The target was a DUF4440 domain-containing protein.

Target sequence: MSFDIVDKLNREFERGYNNGQVKEAVTTYASDGRLFANDKQVYEGLSQIEKYYTNARAAGNPKVELRTGQVIPCGSDYLVEISQYKINTDGGNYVVVWKKDGGQWKKIIDIFN

Starting nanobody, numbered sequentially along the chain: EVQLVESGGGLVQPGGSLRLSCAASGFTFSKYFMSWVRQAPGKGLEWIGVINPNGNAAYNPSLKSLVTISRDNSKNTLYLQMNSLRAEDTATYYCARFGDYSDSFYGPGLMIWGQGTTVTVSS

The predicted pose of the binder on its target:
Amino acid sequence: MSFDIVDKLNREFERGYNNGQVKEAVTTYASDGRLFANDKQVYEGLSQIEKYYTNARAAGNPKVELRTGQVIPCGSDYLVEISQYKINTDGGNYVVVWKKDGGQWKKIIDIFN
Amino acid sequence: EVQLVESGGGLVQPGGSLRLSCAASGFTFSKYFMSWVRQAPGKGLEWIGVINPNGNAAYNPSLKSLVTISRDNSKNTLYLQMNSLRAEDTATYYCARFGDYSDSFYGPGLMIWGQGTTVTVSS
């Protein structure tokens, strides 16, 4: 089920991020992935996305909770996730577009708040 | 009462353009992610795109060149501009709002939906 696929991948991101292994967490993104963060910047590609999350941890955000909400298939190769996150005492909405490439689902777009 | 009311649907010829509107009331529109979703007759839901409070939008890759989502927070209105319409774009188009923040393990998705507006693309 598409929900279970995405929810499992969200647990993988959480595990990596929450254990200080940002590079491992960022492997859930596609190499051409784009992160539209709540700082109004766009982080393109794994290196910039890794830097964003590394800086977020250094700024006092050591744990994240991803709450998978709704998953909508878009053809056979895309899934749209509409979800919420929690960091410390703050929370927000996010959307991720997942692309199936080479048998693996990777985030190509991630939009916060 | 939270309400989303879509309008602007109708009959349009192939190659044409159409702008749909979604009037929002009963909540602080400017704070929410908003989405457009469609359903063709006999088909499942198809995500069109999303727009966050700041106006950043993301689109279904297969529709990226054909649609533009915008919002006017001063008018509590969400828009969908569709160009180069084809017969396969015939569908009911829904405006949707993200659910409120939740502490549950499975967060809410699109929780508030409009009634939809029907677009028919036919010569």
């Amino acid at each position: 089920m598409s929900f279970d696929i995405v929810d499992k991948l969200n647990r993988e991101f959480e595990r990596g991020y929450n254990n200080g292994q940002v590079k491992e967490a960022v492997t859930t993104y596609a190499s051409d992935g784009r992160l539209f963060a709540n700082d109004k910047q766009v982080y393109e590609g794994l290196s910039q996305i890794e830097k964003y999350y590394t800086n977020a941890r250094a700024a006092g955000n050591p744990k994240v909770e991803l709450r998978t909400g709704q998953v909508i298939p878009c053809g056979s190769d895309y899934l749209v996730e509409i979800s919420q996150y929690k960091i410390n005492t703050d929370g927000g909405n996010y959307v991720v577009v997942w692309k199936k490439d080479g048998g693996q689902w990777k985030k190509i777009i991630d939009i916060f708040n | 009462e939270v309400q989303l009311v879509e309008s602007g649907g109708g009959l349009v010829q192939p190659g044409g353009s159409l702008r749909l509107s979604c009037a929002a009331s009963g909540f602080t529109f400017s704070k929410y992610f908003m989405s457009w979703v469609r359903q063709a007759p006999g088909k499942g839901l198809e995500w069109i795109g999303v727009i966050n409070p700041n106006g950043n939008a993301a689109y279904n890759p297969s529709l990226k060149s054909l649609v533009t989502i915008s919002r006017d927070n001063s008018k509590n209105t969400l828009y969908l501009q569709m160009n180069s319409l084809r017969a396969e774009d015939t569908a009911t188009y829904y405006c949707a709002r993200f659910g409120d923040y939740s502490d549950s393990f499975y967060g809410p998705g699109l929780m508030i939906w409009g009634q939809g507006t029907t677009v028919t693309v036919s010569s």

All the structures and binding outcomes here were predicted by computer, and none was measured.

Round 1 changed the binder's P to S at position 53 in CDR2 and F to W at position 105 in CDR3. P53 had rested against target N113, while F105 only grazed target R67. The pair was predicted to be neutral, so the starting sequence remained the working design. W105 spread across target E65, R67, Y85 and K86, while S53 hardly reached N113. The larger ring may have added little, or the two effects may have cancelled.

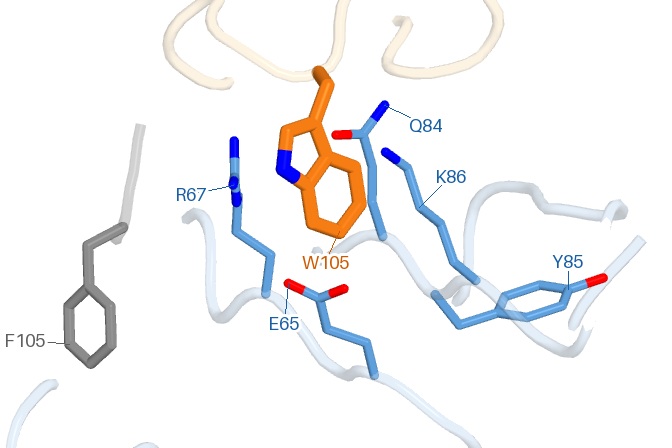
F to W at binder position 105 near target E65, R67, Y85 and K86, with the old side chain gray, the new one orange and target residues blue. Each close-up shows one of several predicted models, with close polar atoms joined by dashes; some don't hold up in repeat predictions, and the text doesn't count them.

Round 2 made two CDR2 mutations, N to Q at position 52 and A to Y at position 58. Both original residues lay against target I111, and A58 also touched target I109. Predicted binding was weaker. The variant could not be placed reliably on the target, so its contacts were unknown, though tyrosine may have been too bulky for the space alanine occupied.

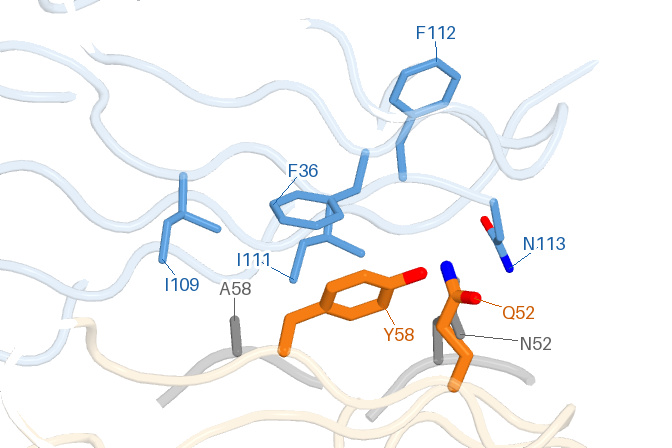
A to Y at binder position 58 and N to Q at 52, with target F36, I109 and I111.

In round 3, the CDR3 mutations were F to I at position 105 and L to I at position 110. The old side chains had only brushed target R67 and Q70, respectively. The combination was predicted to be deleterious and gave no dependable bound structure. Such light contacts did not explain the loss, although isoleucine branches close to the backbone and might have altered the loop's shape.

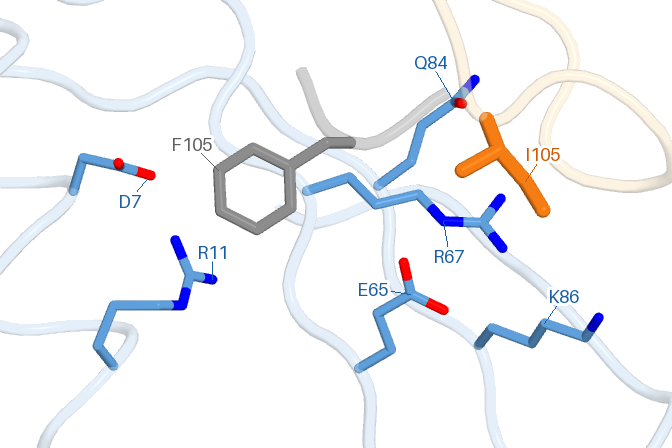
F to I at binder position 105, overlaid on the earlier pose near target E65, R67 and K86.

Round 4 combined N to M at position 52 with D to T at position 100 in CDR3. N52 had contacted target I111, and D100 had a backbone hydrogen bond with target Q84. The modelled interaction got weaker, and the binder's placement became uncertain. Methionine may look like a natural partner for isoleucine, but its length could have been a liability here. The threonine could equally have been responsible.

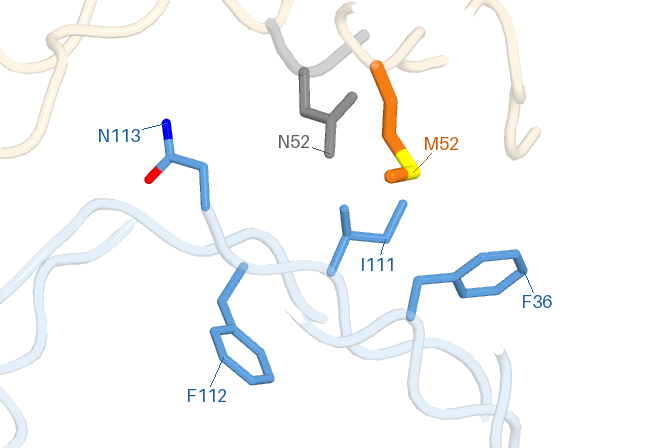
N to M at binder position 52, beside target F36, I111, F112 and N113.

Round 5 paired P to S at position 53 with F to L at position 98 in CDR3. P53 had touched target N113, and F98 lay against target I82, N93 and V95. These mutations were predicted to stabilize the complex, and both entered the working design. S53 now hydrogen-bonded to N113, while L98 kept the hydrophobic contacts with I82 and V95 and let go of N93. The new hydroxyl or an easier fit for the smaller leucine could have helped, but neither was tested alone.

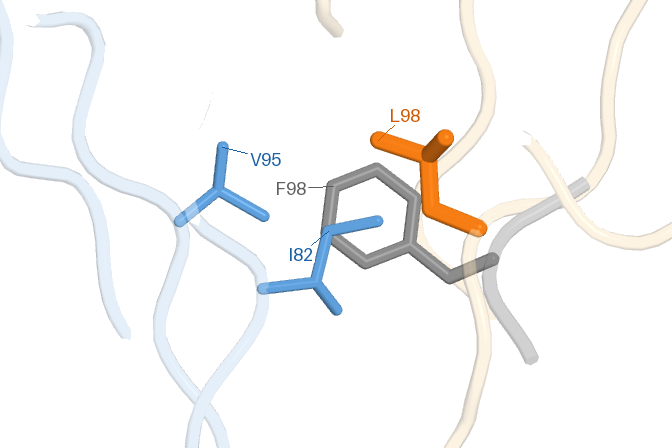
F to L at binder position 98, with target I82 and V95.

Round 6 tried N to Y at position 52 and G to I at position 109 in CDR3. N52 sat against target I111, and the binder's G109 just reached target Q70. This variant had weaker predicted binding and no trustworthy pose. Both mutations added bulk, and replacing glycine also restricted the backbone, so crowding and loop strain were both plausible.

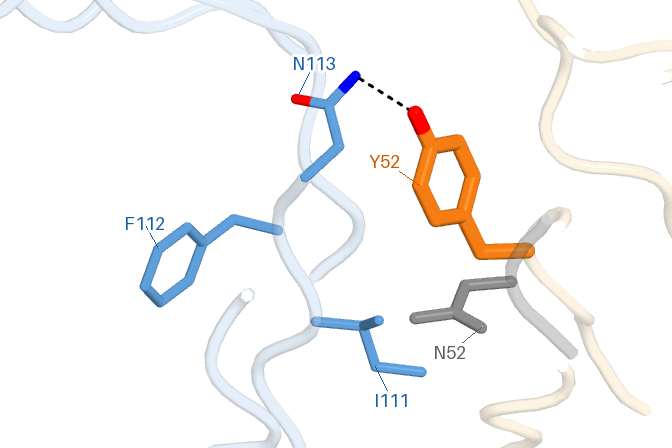
N to Y at binder position 52, next to target I111, F112 and N113.

For round 7, N to Q at position 52 came with S to Y at position 102 in CDR3. N52 had its contact with target I111, while S102 skimmed target Q84. The pair was predicted to destabilize the complex, leaving no reliable contacts to inspect. Glutamine had now appeared in two unfavorable pairs, suggesting that even a slightly longer amide fitted poorly, though the partner mutations could also have been to blame.

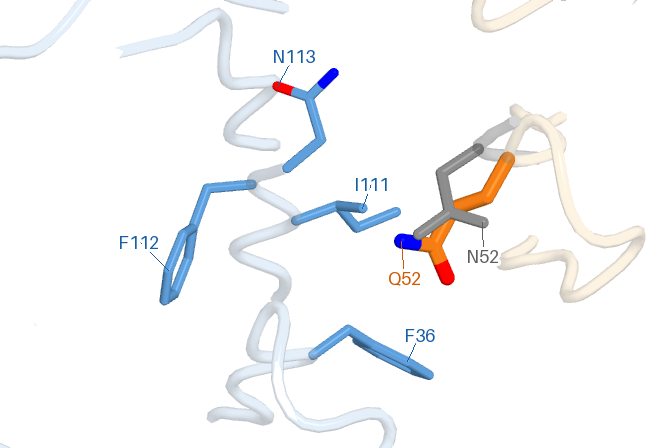
N to Q at binder position 52, with target F36, I111, F112 and N113.

Round 8 changed F to A at position 33 in CDR1 and Y to K at position 106 in CDR3. F33 had nestled against target V95, I111, F112 and N113, whereas Y106 had no lasting target contact. The modelled interaction weakened, and no convincing complex emerged. Removing an aromatic ring from a largely hydrophobic patch was the likelier cause, although the lysine's effect was not separated out.

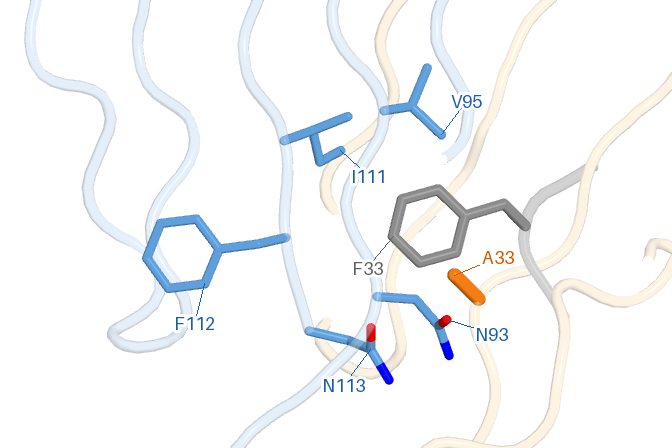
F to A at binder position 33, among target V95, I111, F112 and N113.

Round 9 brought N to V at position 52, which contacted target I111, and S to Q at position 102, at the fringe of target Q84. These were predicted to be deleterious, and the binding geometry was unresolved. Glutamine, methionine, tyrosine and valine had all fared poorly at 52. That hinted at a preference for a compact polar residue, though each had come with a second mutation.

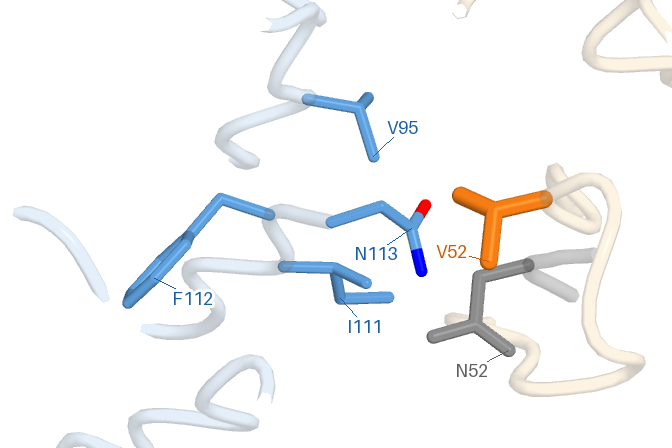
N to V at binder position 52, near target V95, I111, F112 and N113.

Round 10 changed S to G at position 53 and Y to N at position 101 in CDR3. S53 had hydrogen-bonded to target N113, while Y101 touched target Q84 and had a backbone hydrogen bond with target N93. Predicted binding was about the same, and neither mutation was kept. G53 made no persistent contact, but N101 reached N113, perhaps making up for the missing serine.

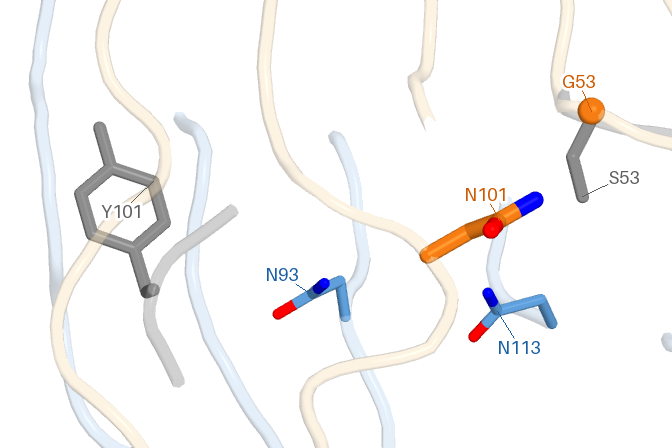
Y to N at binder position 101 and S to G at 53, with target N93 and N113.

Round 11 made a single mutation, L to H at position 98, where leucine had contacted target I82 and V95. Predicted binding was much stronger, and H98 joined the working design. Histidine kept only the I82 contact, and the binder shifted on the target. Framework W47 traded target C74 and I109 for I72, framework N60 picked up C74, and N56 in CDR2 took over from A58 against target F36. The gain belonged to this mutation, but its local contact did not explain it. Possibly the compact, polar ring let the whole binding face settle more favorably.

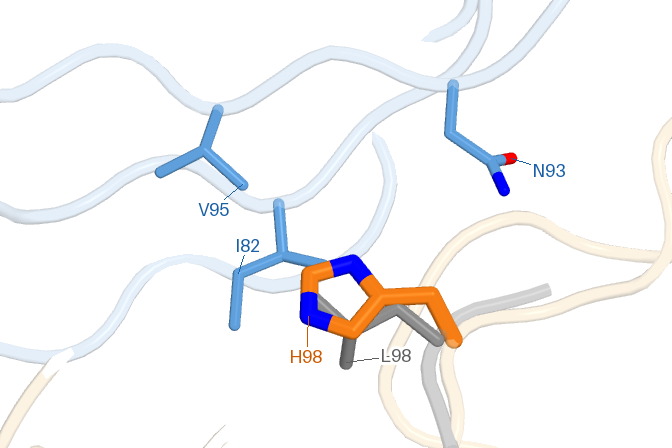
L to H at binder position 98, with target I82, N93 and V95.

In round 12, CDR2 received V to Y at position 50 and A to M at position 58. V50 had sat on target V95, and A58 on target I109 and I111. The pair was predicted to be strongly deleterious, with no credible docked arrangement. As in round 2, small residues already touching the target's hydrophobic strands had been enlarged, which probably held the surfaces apart.

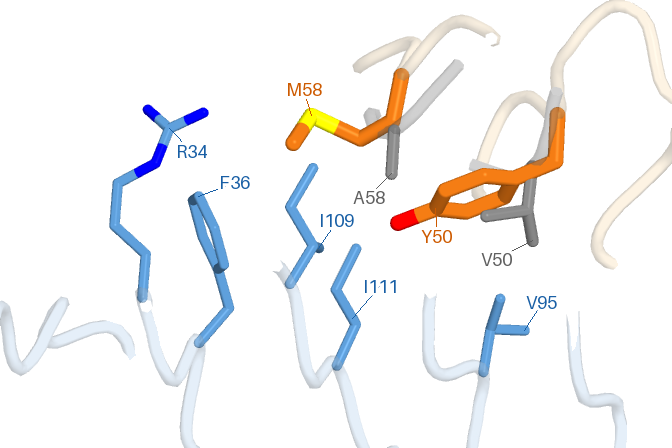
A to M at binder position 58 and V to Y at 50, near target V95, I109 and I111.

Round 13 combined H to F at position 98 with L to E at position 110. Both old residues leaned on target I82, and L110 by now also had a backbone hydrogen bond with target Q70. The modelled interaction got much weaker. F98 touched target I82 and V95, but E110 had no sustained contact, and binder W47 and P108 lost target I72 and S83, respectively. New contacts from F105 to target E65 and K86 did not compensate. A charge beside I82 was probably unwelcome, and losing histidine may have added to the cost.

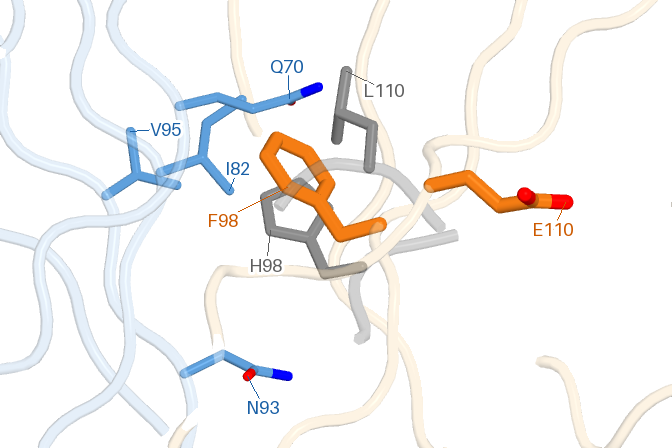
H to F at binder position 98 and L to E at 110, with target Q70, I82 and V95.

Round 14 changed N to G at position 56 and G to R at position 99 in CDR3. N56 had rested on target F36, and G99 lightly touched target Q84 and N93. Predicted binding fell sharply. R99 formed a backbone hydrogen bond with N93, but G56 only grazed target I111, and binder F33 lost target N93, Y94 and V95. The long arginine may have displaced F33, although the missing F36 contact could also have mattered.

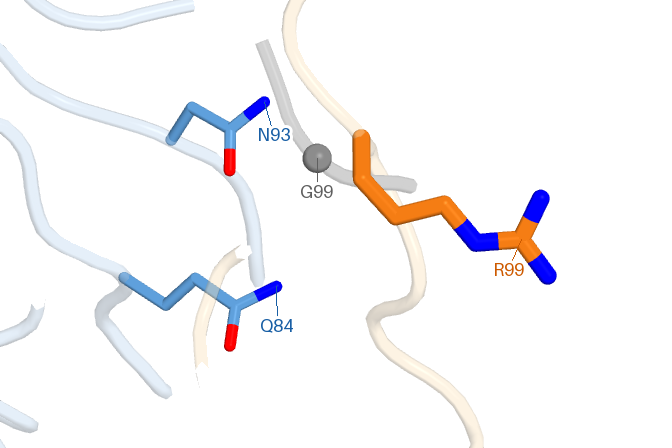
G to R at binder position 99, beside target Q84 and N93.

Round 15 tested only K to S at position 31, a CDR1 residue with no consistent target contact. It was predicted to destabilize the complex greatly. S31 had no stable contact either, so the interface offered no explanation. An effect on loop shape or overall charge was possible, but speculative.

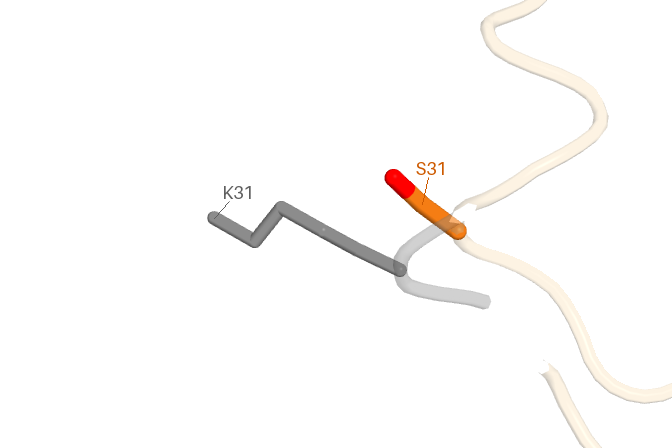
K to S at binder position 31, with no target residue near enough to draw.

Round 16 made the mutations H to N at position 98 and L to T at position 110. Both originals contacted target I82, and L110 had its backbone bond to target Q70. The result was far weaker predicted binding. N98 still touched I82, but T110 disengaged and the binder shifted, separating N56 from target F36 and P108 from target S83 and Q84. Threonine may have been too short and polar to hold this stretch down, and asparagine may have been a poor substitute for the ring.

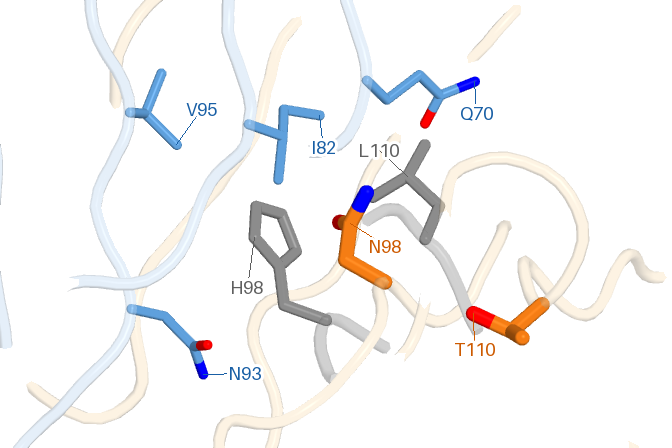
H to N at binder position 98 and L to T at 110, with target Q70, I82 and V95.

Round 17 changed Y to H at position 101 and L to W at position 110. Y101 had covered target Q84, G91 and G92, while L110 engaged target Q70 and I82. Together they were predicted to be highly deleterious. Neither new residue held onto the target, and the binder moved, with W47, N56 and N60 losing target I72, F36 and C74, respectively. If position 110 was responsible, it needed leucine's size and shape as well as its hydrophobicity.

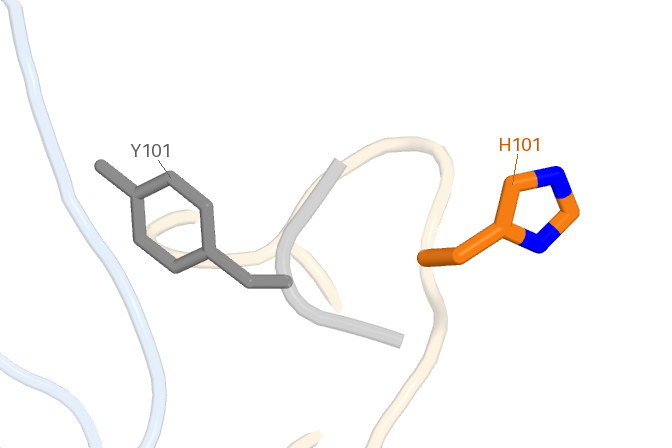
Y to H at binder position 101, with the old binder overlaid on the new pose and no target residue in range.

Round 18 paired H to Y at position 98 with Y to D at position 101. H98 had touched target I82, and Y101 lay over target Q84, G91 and G92. The modelled interaction became far weaker, and the pose was too uncertain to interpret. Tyrosine may have crowded position 98, while aspartate would have given up the flat surface that suited the target's glycines.

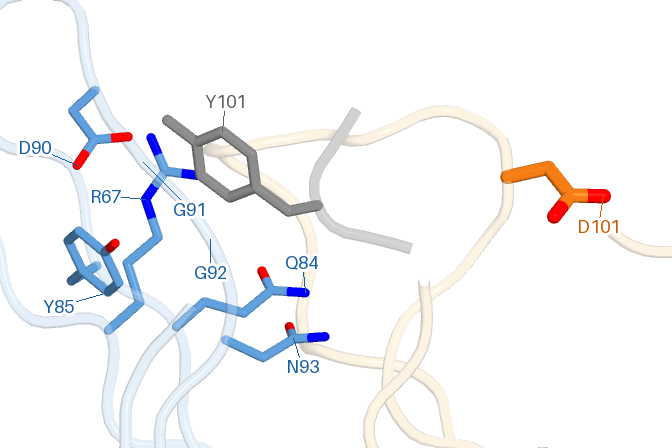
Y to D at binder position 101, overlaid on the earlier pose near target Q84, D90, G91 and G92.

Round 19 changed G to E at position 107 and M to A at position 111, both in CDR3. G107 had only skimmed target Q84, and the binder's M111 had no regular target contact. The pair was predicted to be strongly beneficial and was carried into the working design. E107 made a backbone hydrogen bond with Q84, while A111 stayed off the target. Binder Y106 gained target R67, and W47 replaced F33 against target V95, although framework K64 came close to the similarly charged target R34. Replacing a flexible glycine or trimming the methionine may have helped CDR3 settle, but their contributions could not be separated.

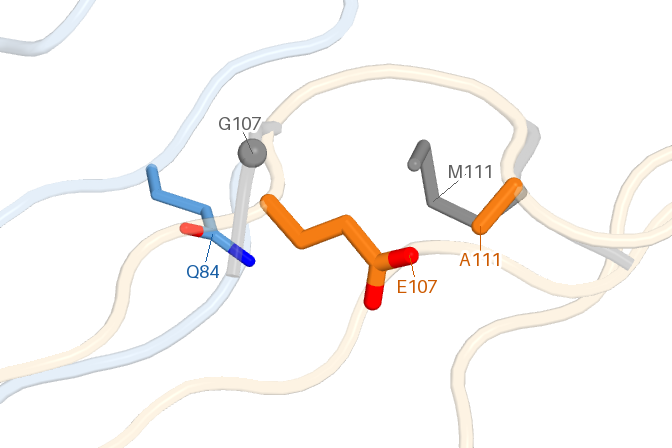
G to E at binder position 107 and M to A at 111, with target Q84.

That design was the best overall, with a confidently modelled interface and far stronger predicted binding than the start. Its net mutations were P to S at position 53, F to H at 98, G to E at 107 and M to A at 111.

Final sequence: EVQLVESGGGLVQPGGSLRLSCAASGFTFSKYFMSWVRQAPGKGLEWIGVINSNGNAAYNPSLKSLVTISRDNSKNTLYLQMNSLRAEDTATYYCARHGDYSDSFYEPGLAIWGQGTTVTVSS

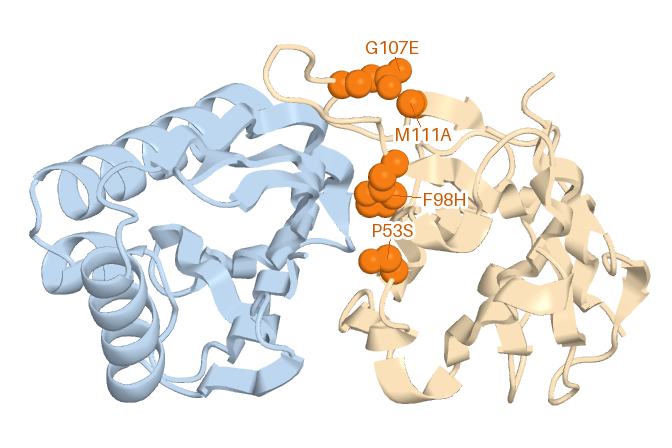
The whole final complex, with the target pale blue, the binder pale orange and side chains that differ from the start as orange spheres.

Against this target, the predictions favored a close fit over its hydrophobic strands. Binder F33 lay against target N93, F112 and N113, and W47, which was never varied, covered target I72, C74, V80, V95 and V97. Alongside those aromatics, compact residues were preferred: V50 on target V95, N52 on target I111 and A58 on target I109.

In CDR3, the clearest predicted preference was for histidine over leucine at 98, against target I82. The best model also had aromatic Y101 over target G91 and G92, Y106 on target R67, P108 against target G69, S83 and Q84, and leucine at 110 beside I82, with E107 and A111 favored as a pair. Backbone hydrogen bonds tied binder G99, D100, E107, G109 and L110 to the target's strands at Q70, I82, Q84 and N93, so loop shape probably mattered alongside side-chain chemistry.

The predictions argued against enlarging binder positions 50, 52 and 58, removing the ring at 33, putting bulky residues at 99 or 109, or replacing L110, though all of that evidence came from paired mutations. They also favored lysine over serine at 31, even without a steady contact to the target.